# Substitutions in a minibinder against octopus Toll-like receptor 4

The starting design is a helical minibinder of 77 residues, modelled against Toll-like receptor 4 from Octopus vulgaris. Every structure and every change in binding described here is a computer prediction, not a measurement.

Target, possibly a single domain of the receptor: MQSDTWKLRYLYYMIRENYSYKRLTPDEYIYDAFVIYADENRDFALNYLIPELEEKENLRLNIHHRDFPVGKLISENILSAIQSSRKCIILLSRYFVESKWCMFEYNLAKMEYIHTERNIVIIVVLEQVPHRQLPLPILEQIKNQSYIEFPKENEIAQEMFWKNLKHSIQLKD

Starting binder: MSSSRRDYTPEQMRNGLRKLIDFAAAAKRGKGVEAALEVYQNPEAWDLMDLVVEEAGVPPDEMPTLDEFTRAARRLL

Structure prediction before any mutation:
Amino acid sequence: MQSDTWKLRYLYYMIRENYSYKRLTPDEYIYDAFVIYADENRDFALNYLIPELEEKENLRLNIHHRDFPVGKLISENILSAIQSSRKCIILLSRYFVESKWCMFEYNLAKMEYIHTERNIVIIVVLEQVPHRQLPLPILEQIKNQSYIEFPKENEIAQEMFWKNLKHSIQLKD
Amino acid sequence: MSSSRRDYTPEQMRNGLRKLIDFAAAAKRGKGVEAALEVYQNPEAWDLMDLVVEEAGVPPDEMPTLDEFTRAARRLL
């Protein structure tokens, strides 16, 4: 919960500047969204996001457990995934905020999007997380009502949830 | 501020500083993401970033270059 944003900024800028000289992706995005999630929420990404957004709505998602090549380090793919994706979706749960890896990916995505002056992080709330447990950038987005809650118990509301999520992914900011 | 230096054993300080040097070297090769994660996950390395940046002596609203950062980290070893 400690905010050392200058340290994250330093790591990000030093990675990006030297990575950009070697492997910049084009301005044309390959994916509509890169999805960041804790391993405990893998089934939501694979069994709900893919059918509802890719198969039904023809969106292109970058999902780690499917799309990162076997035999390459996850770290080698993350910056490319962020830069080649128009939006970033985070699947918020208690597992997300407890995962240093997820928080690192989120922070890299956040810095890339600040750098390009785009409002491109979409928060999908899979379960409520007490506000005192949320990192400040996520808490601010939740307080500003910039999130979409998944309605686990209501299949009719789920249909609207998928339409709203698709609209958010396609929205040009 | 400087108390984070005093809270670690000399061996912990050396290991944290080595992770920071490794990050800078990896970043120069365009391979910095994994090394940055190791810094992010390591409390000694994370805390020692404060000391390394202070040692680099750059103006308060600037960030050290990777070379300045590395030289500062080596001076603290």
């Amino acid at each position: 919960m400690q905010s050392d944003t200058w340290k994250l900024r330093y790591l990000y800028y030093m990675i990006r500047e030297n990575y950009s000289y070697k492997r910049l992706t084009p301005d044309e995005y390959i994916y509509d969204a890169f999805v960041i999630y804790a391993d405990e929420n893998r089934d939501f990404a694979l069994n709900y996001l893919i059918p509802e957004l890719e198969e039904k709505e023809n969106l292109r998602l970058n999902i780690h457990h499917r799309d990162f090549p076997v035999g390459k380090l996850i770290s080698e793919n993350i910056l490319s995934a962020i830069q080649s994706s128009r939006k970033c979706i985070i699947l918020l749960s208690r597992y997300f905020v407890e995962s240093k890896w997820c928080m690192f990916e989120y922070n890299l995505a956040k810095m890339e999007y600040i750098h390009t002056e785009r409002n491109i992080v979409i928060i999908v709330v899979l379960e409520q997380v007490p506000h005192r447990q949320l990192p400040l950038p996520i808490l601010e987005q939740i307080k500003n009502q910039s999130y979409i809650e998944f309605p686990k118990e209501n299949e009719i509301a789920q249909e609207m949830f998928w339409k709203n999520l698709k609209h958010s992914i396609q929205l040009k900011d | 501020m400087s108390s984070s230096r005093r809270d670690y054993t000399p061996e912990q300080m050396r290991n944290g500083l080595r992770k920071l040097i490794d990050f800078a070297a990896a970043a120069k090769r365009g391979k910095g993401v994994e090394a940055a994660l190791e810094v992010y996950q390591n409390p000694e390395a994370w805390d020692l970033m404060d000391l390394v940046v202070e040692e680099a002596g750059v103006p308060p609203d600037e960030m050290p270059t990777l070379d300045e950062f590395t030289r500062a980290a080596r001076r603290l070893l």

The binder's third helix lies along a helix near the start of the target chain, where binder W46 hydrogen-bonds to target D4 and binder D50 forms a salt bridge with target K7. Binder M49, M63, P64 and F69 gather around target Y10, while binder F23 covers target L11, M14 and I15. From the binder's second helix, L37 and Y40 reach a neighbouring patch formed by target K100, W101 and F104.

Each variant is made from the baseline, the best design so far, and its substitutions are kept only if they improve on it.

## M49E/M63D

The M49E/M63D variant is predicted to engage the target far less strongly than the baseline does. The two methionines lie against target W6, K7, R9, Y10 and L11, and without them no reliable binding arrangement emerges. Burying carboxylates against the nonpolar parts of this surface is probably costly, though either substitution could be responsible.

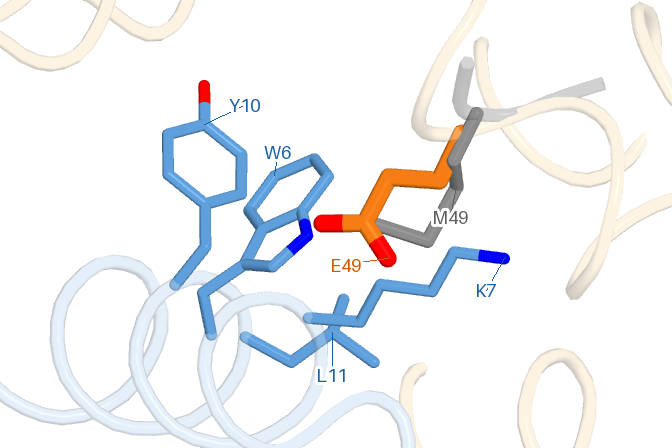
M49E beside target W6, K7, Y10 and L11, with the old side chain gray, the new one orange and target residues blue. These views use one predicted model apiece and draw its polar contacts as dashes; the text goes by what most predictions agree on, which may be fewer bonds.

## T65N

Versus the baseline, T65N is expected to bind about equally well. Threonine and asparagine both merely graze target Y10 from a loop, so exchanging these small polar side chains changes little.

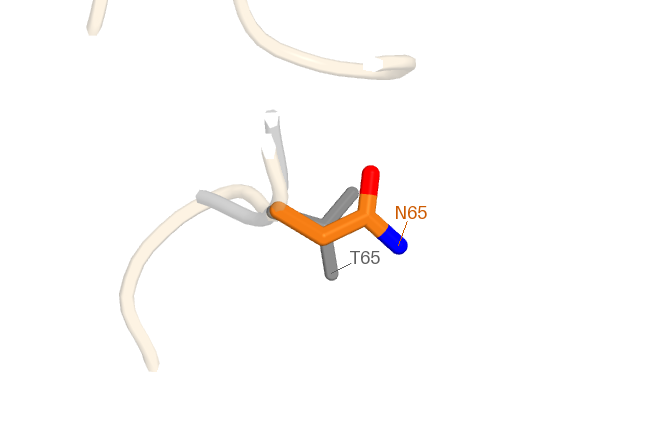
T65N, with no target residue near enough to draw.

## D50E

The computed outcome for D50E, relative to the baseline, is a wash. The longer glutamate gives up the salt bridge to target K7 and rests against target W6. A new backbone hydrogen bond between binder G30 and target N18 may help offset the loss.

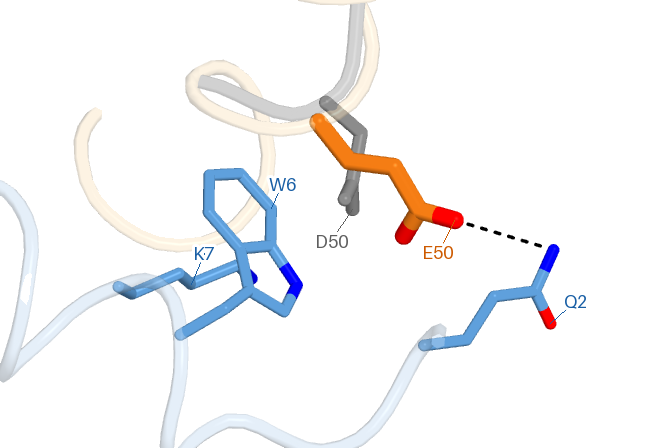
D50E with target Q2, W6 and K7.

## G32D

Against the baseline, G32D loses heavily on predicted binding. Binder G32, in the second helix, only brushes target I15, yet the variant cannot be placed with confidence. There may be no room for a charged side chain where glycine has none.

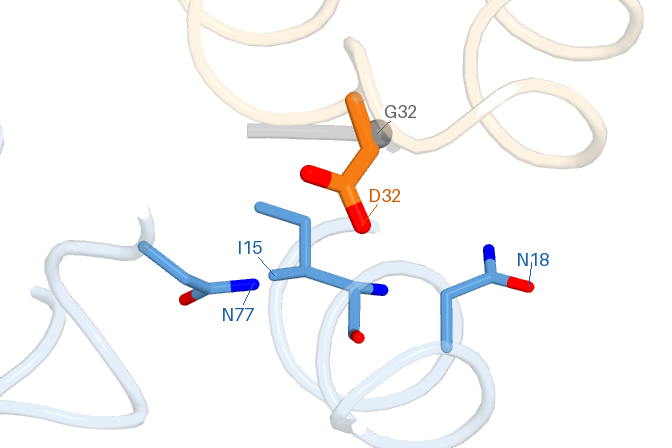
G32D with target I15, N18 and N77.

## R29W/Y40V

Following R29W/Y40V, the binder is predicted to hold the target more weakly. Binder position 29 makes no lasting contact in either form. Valine at 40 still meets target K100 but loses the tyrosine's reach to target L8 and F104, making it the likelier cause.

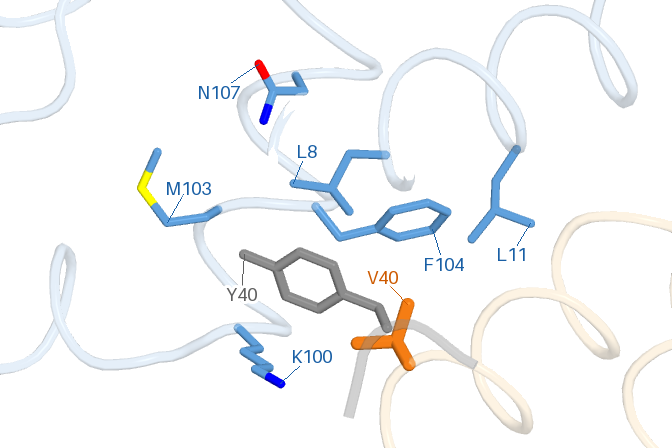
Y40V with target L8, K100, F104 and their neighbours.

## Y40M

The Y40M variant engages the target less strongly than the baseline in the prediction. Methionine keeps the tyrosine's partners and adds target L11 and a backbone hydrogen bond to target K100, although binder Q41 loses its contact there. The added contacts do not explain the decline; perhaps a rigid aromatic ring fits better than a flexible chain.

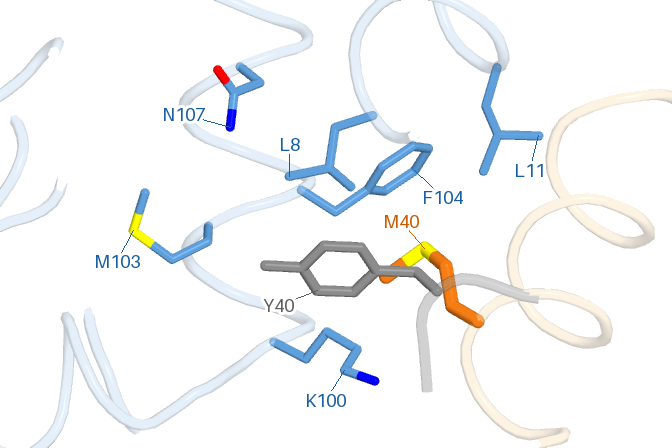
Y40M with target L8, L11, K100 and F104.

## G32D/M63F

Compared with the baseline, G32D/M63F is modelled as binding far worse. Phenylalanine replaces the loop methionine lying on target R9 and Y10, and no dependable complex results. Because G32D does this alone, the variant says little about M63F.

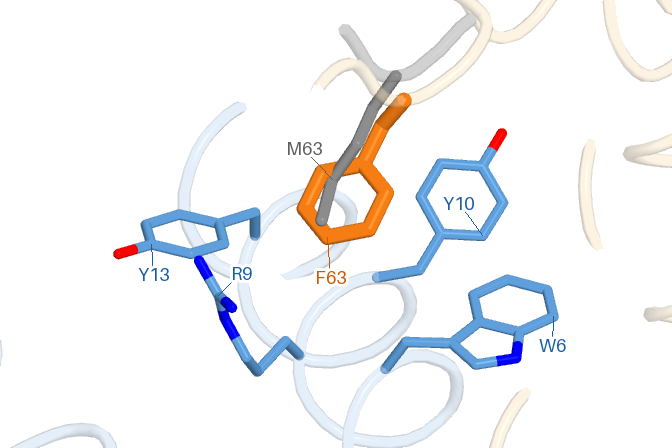
M63F with target W6, R9, Y10 and Y13.

## K28N/M49N

For K28N/M49N, the predicted outcome is a large loss, with no trustworthy placement of the binder. Binder K28 scarcely reaches target N18, whereas binder M49 nestles among target W6, K7, Y10 and L11. A short polar amide plausibly suits that site poorly, though its effect is not isolated.

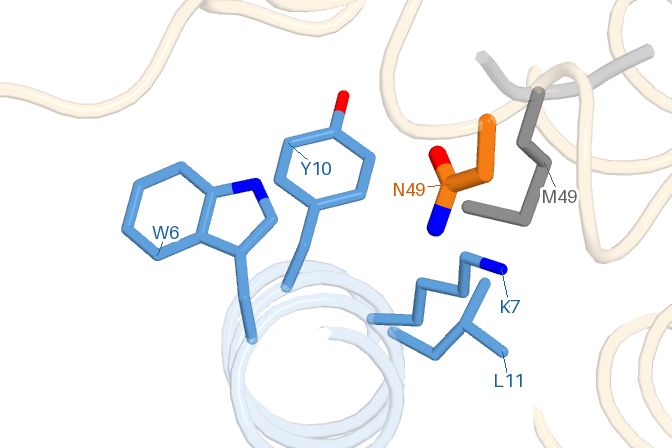
M49N with target W6, K7, Y10 and L11.

## V33T/V53L

Against the baseline, V33T/V53L wins on predicted binding. Binder position 33 trades target I15 and S75 for I78, while position 53, in the third helix, moves from target W6 to Y10. Binder W46 also gains target L11, and binder M63 gains target Y13. Snugger packing along this target helix may explain the gain, but neither substitution can be credited alone. Both enter the baseline.

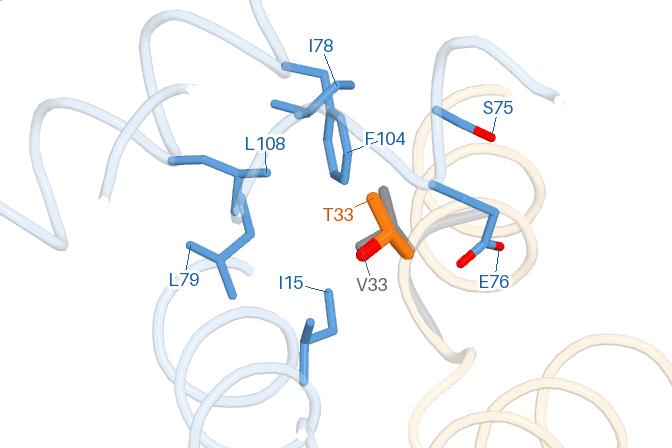
V33T with target I15, S75, I78 and nearby residues.

## W46Y/P64L

After W46Y/P64L, the binder is expected to bind much more weakly. Tyrosine at 46 still makes hydrogen bonds but lacks the tryptophan's packing against target L8. Leucine at 64 keeps the backbone hydrogen bond to target Y10 without the proline's packing, and binder T65 loses its own backbone bond to that residue. The smaller ring, a looser loop or both may be responsible.

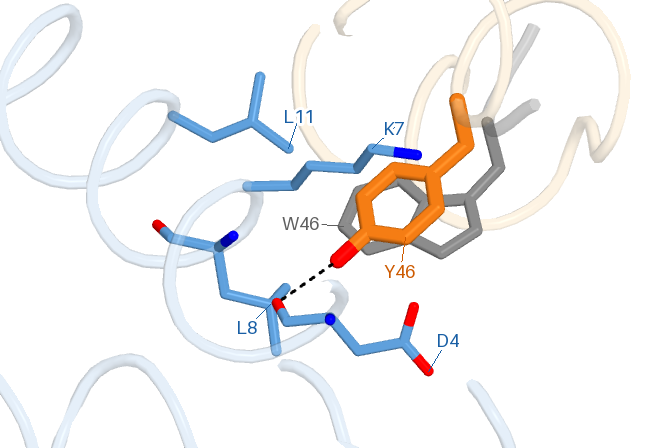
W46Y with target D4, K7, L8 and L11.

## D50E on the V33T/V53L background

This D50E variant is computed to engage the target about as strongly as the baseline does. Glutamate exchanges a hydrogen bond to target S3 and the salt bridge to target K7 for packing against target S3 and W6. The bridge again appears replaceable.

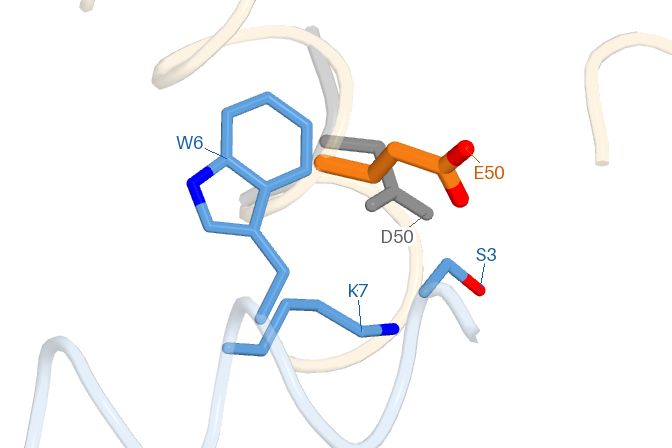
D50E with target S3, W6 and K7.

## F23K/P64D

Versus the baseline, F23K/P64D is predicted to bind far worse, and its position on the target becomes uncertain. In the baseline, binder F23 covers target L11 and M14, and binder P64 rests on target Y10. Both substitutions put charge where nonpolar packing was, so either could be disruptive.

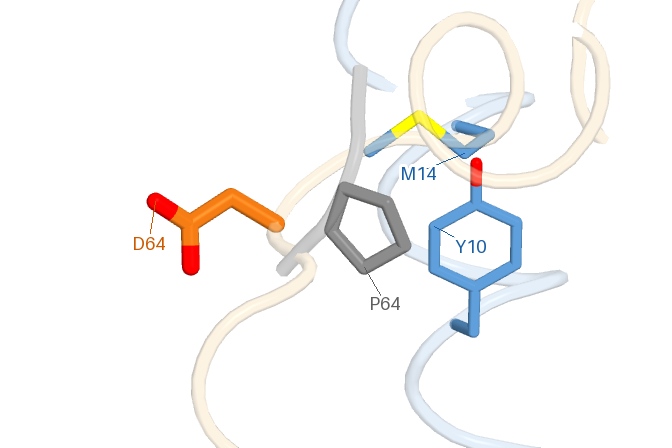
P64D with target Y10 and M14, the variant overlaid on the earlier design's pose.

## K28L/L53M

The modelled result for K28L/L53M, relative to the baseline, is a loss. Binder position 28 still only skims target N18. Methionine at 53 leaves target Y10 for W6, and binder W46 loses target L11. This undoes some contacts gained with V33T/V53L, suggesting that the leucine matters.

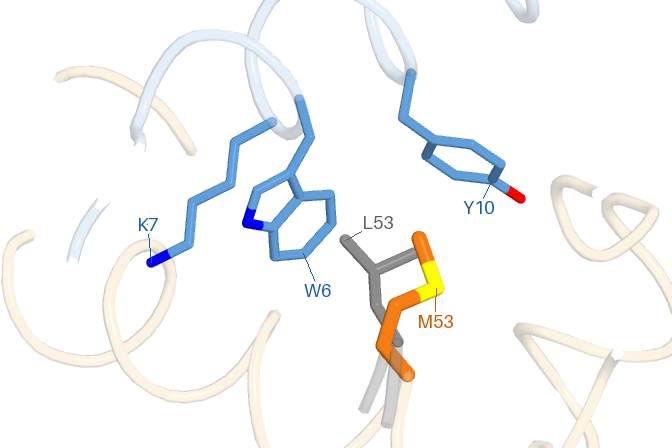
L53M with target W6, K7 and Y10.

## L37W

Set against the baseline, L37W comes out ahead on predicted binding. Tryptophan keeps the leucine's contacts with target W101 and F104 and extends to target K100, with which binder Q41 now makes a backbone hydrogen bond. The broad indole probably covers these aromatic rings and the lysine's hydrocarbon stem more fully. L37W joins the baseline.

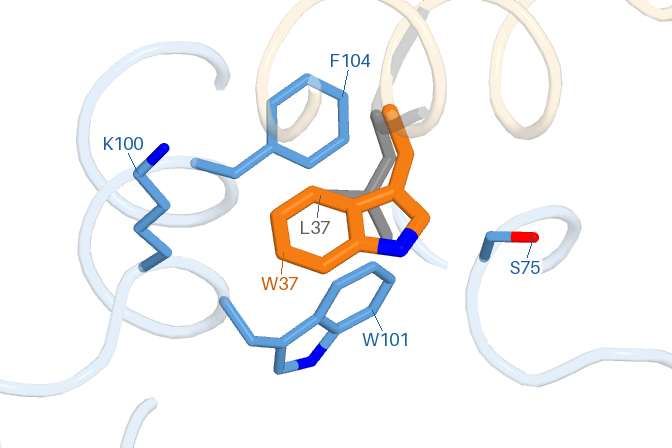
L37W with target S75, K100, W101 and F104.

## W37A

Following W37A, computed binding is weaker. Alanine still touches target W101 and F104 but cannot reach target K100, consistent with this patch favoring a large side chain.

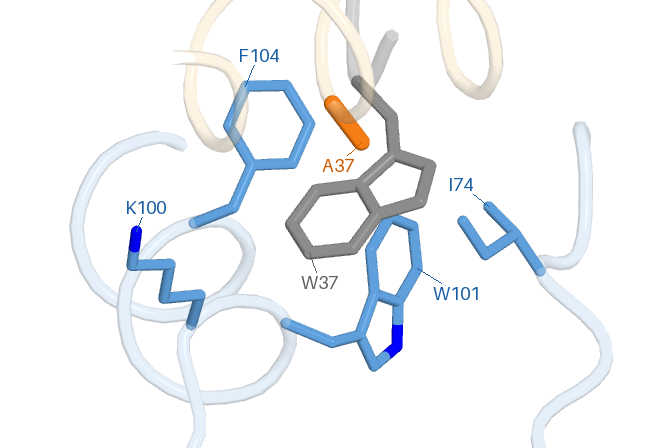
W37A with target I74, K100, W101 and F104.

## A36I/M63A

The A36I/M63A variant is predicted to engage the target far less strongly than the baseline. Isoleucine at 36 keeps target L11, I15 and F104 as partners, while alanine at 63 retains target Y10 but loses R9 and Y13. The binder shifts, and its W46 loses the hydrogen bond to target D4. Crowding at 36, lost packing at 63 or both could be the cause.

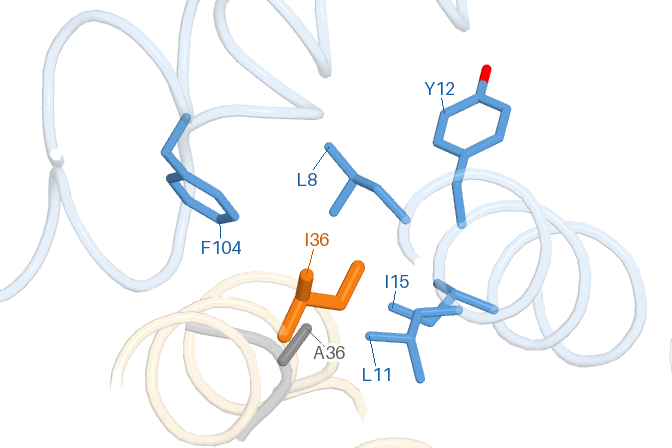
A36I with target L8, L11, Y12, I15 and F104.

## D50K

Versus the baseline, D50K is expected to bind far worse, with no convincing docked arrangement. Lysine puts a positive charge where aspartate pairs with target K7. Since glutamate is tolerated without that bridge, repulsion is a likelier explanation than the missing bridge alone.

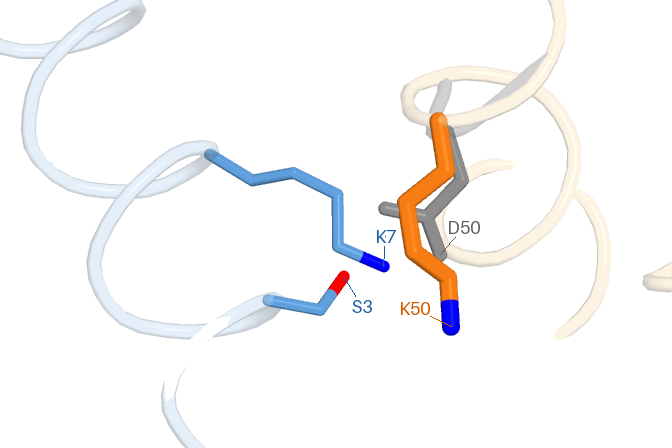
D50K with target S3 and K7, the variant overlaid on the earlier design's pose.

## W37Y

The predicted outcome for W37Y is roughly a tie with the baseline. Tyrosine covers target K100, W101 and F104 as tryptophan does, although binder Q41 loses its backbone hydrogen bond. Aromatic coverage thus seems to matter more than that bond. The baseline keeps tryptophan.

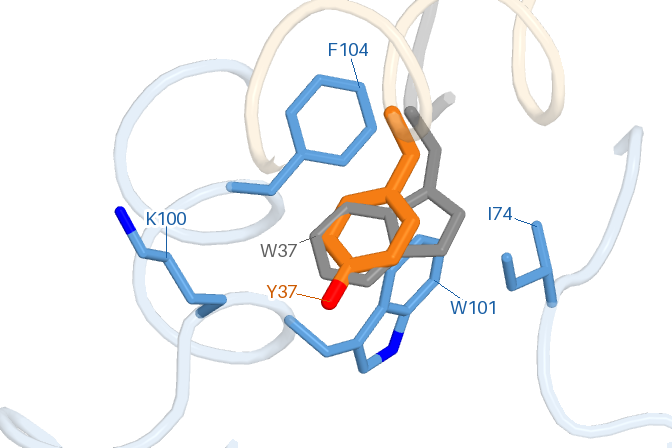
W37Y with target I74, K100, W101 and F104.

## The resulting design

The best design carries V33T/L37W/V53L. Its interface is modelled with confidence, and its predicted binding is far better than that of the starting design.

Final binder: MSSSRRDYTPEQMRNGLRKLIDFAAAAKRGKGTEAAWEVYQNPEAWDLMDLVLEEAGVPPDEMPTLDEFTRAARRLL

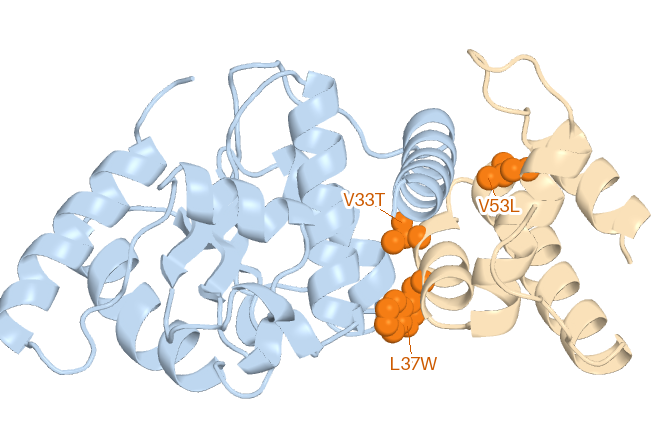
The whole final complex, with the target pale blue, the binder pale orange and side chains that differ from the start as orange spheres.

## What this target wants from a binder

The predictions favor nonpolar coverage of two adjoining surfaces. At target K100, W101 and F104, they favor aromatic side chains: tryptophan or tyrosine at binder position 37, and tyrosine over valine or methionine at 40. Along the target helix bearing Y10, L11 and M14, the interface rests on binder F23, W46, M49, L53, M63 and P64, supported by L66 and F69. Evidence for the individual residues in that group comes only from contacts and paired substitutions, and binder L53 is favored together with T33.

Near target K7, the predictions accept either acidic residue at binder position 50 and strongly disfavor lysine. They also argue against aspartate in place of binder G32. More tentatively, they favor keeping binder position 36 small and avoiding charged, polar or shortened replacements for the nonpolar residues that surround target Y10 and L11.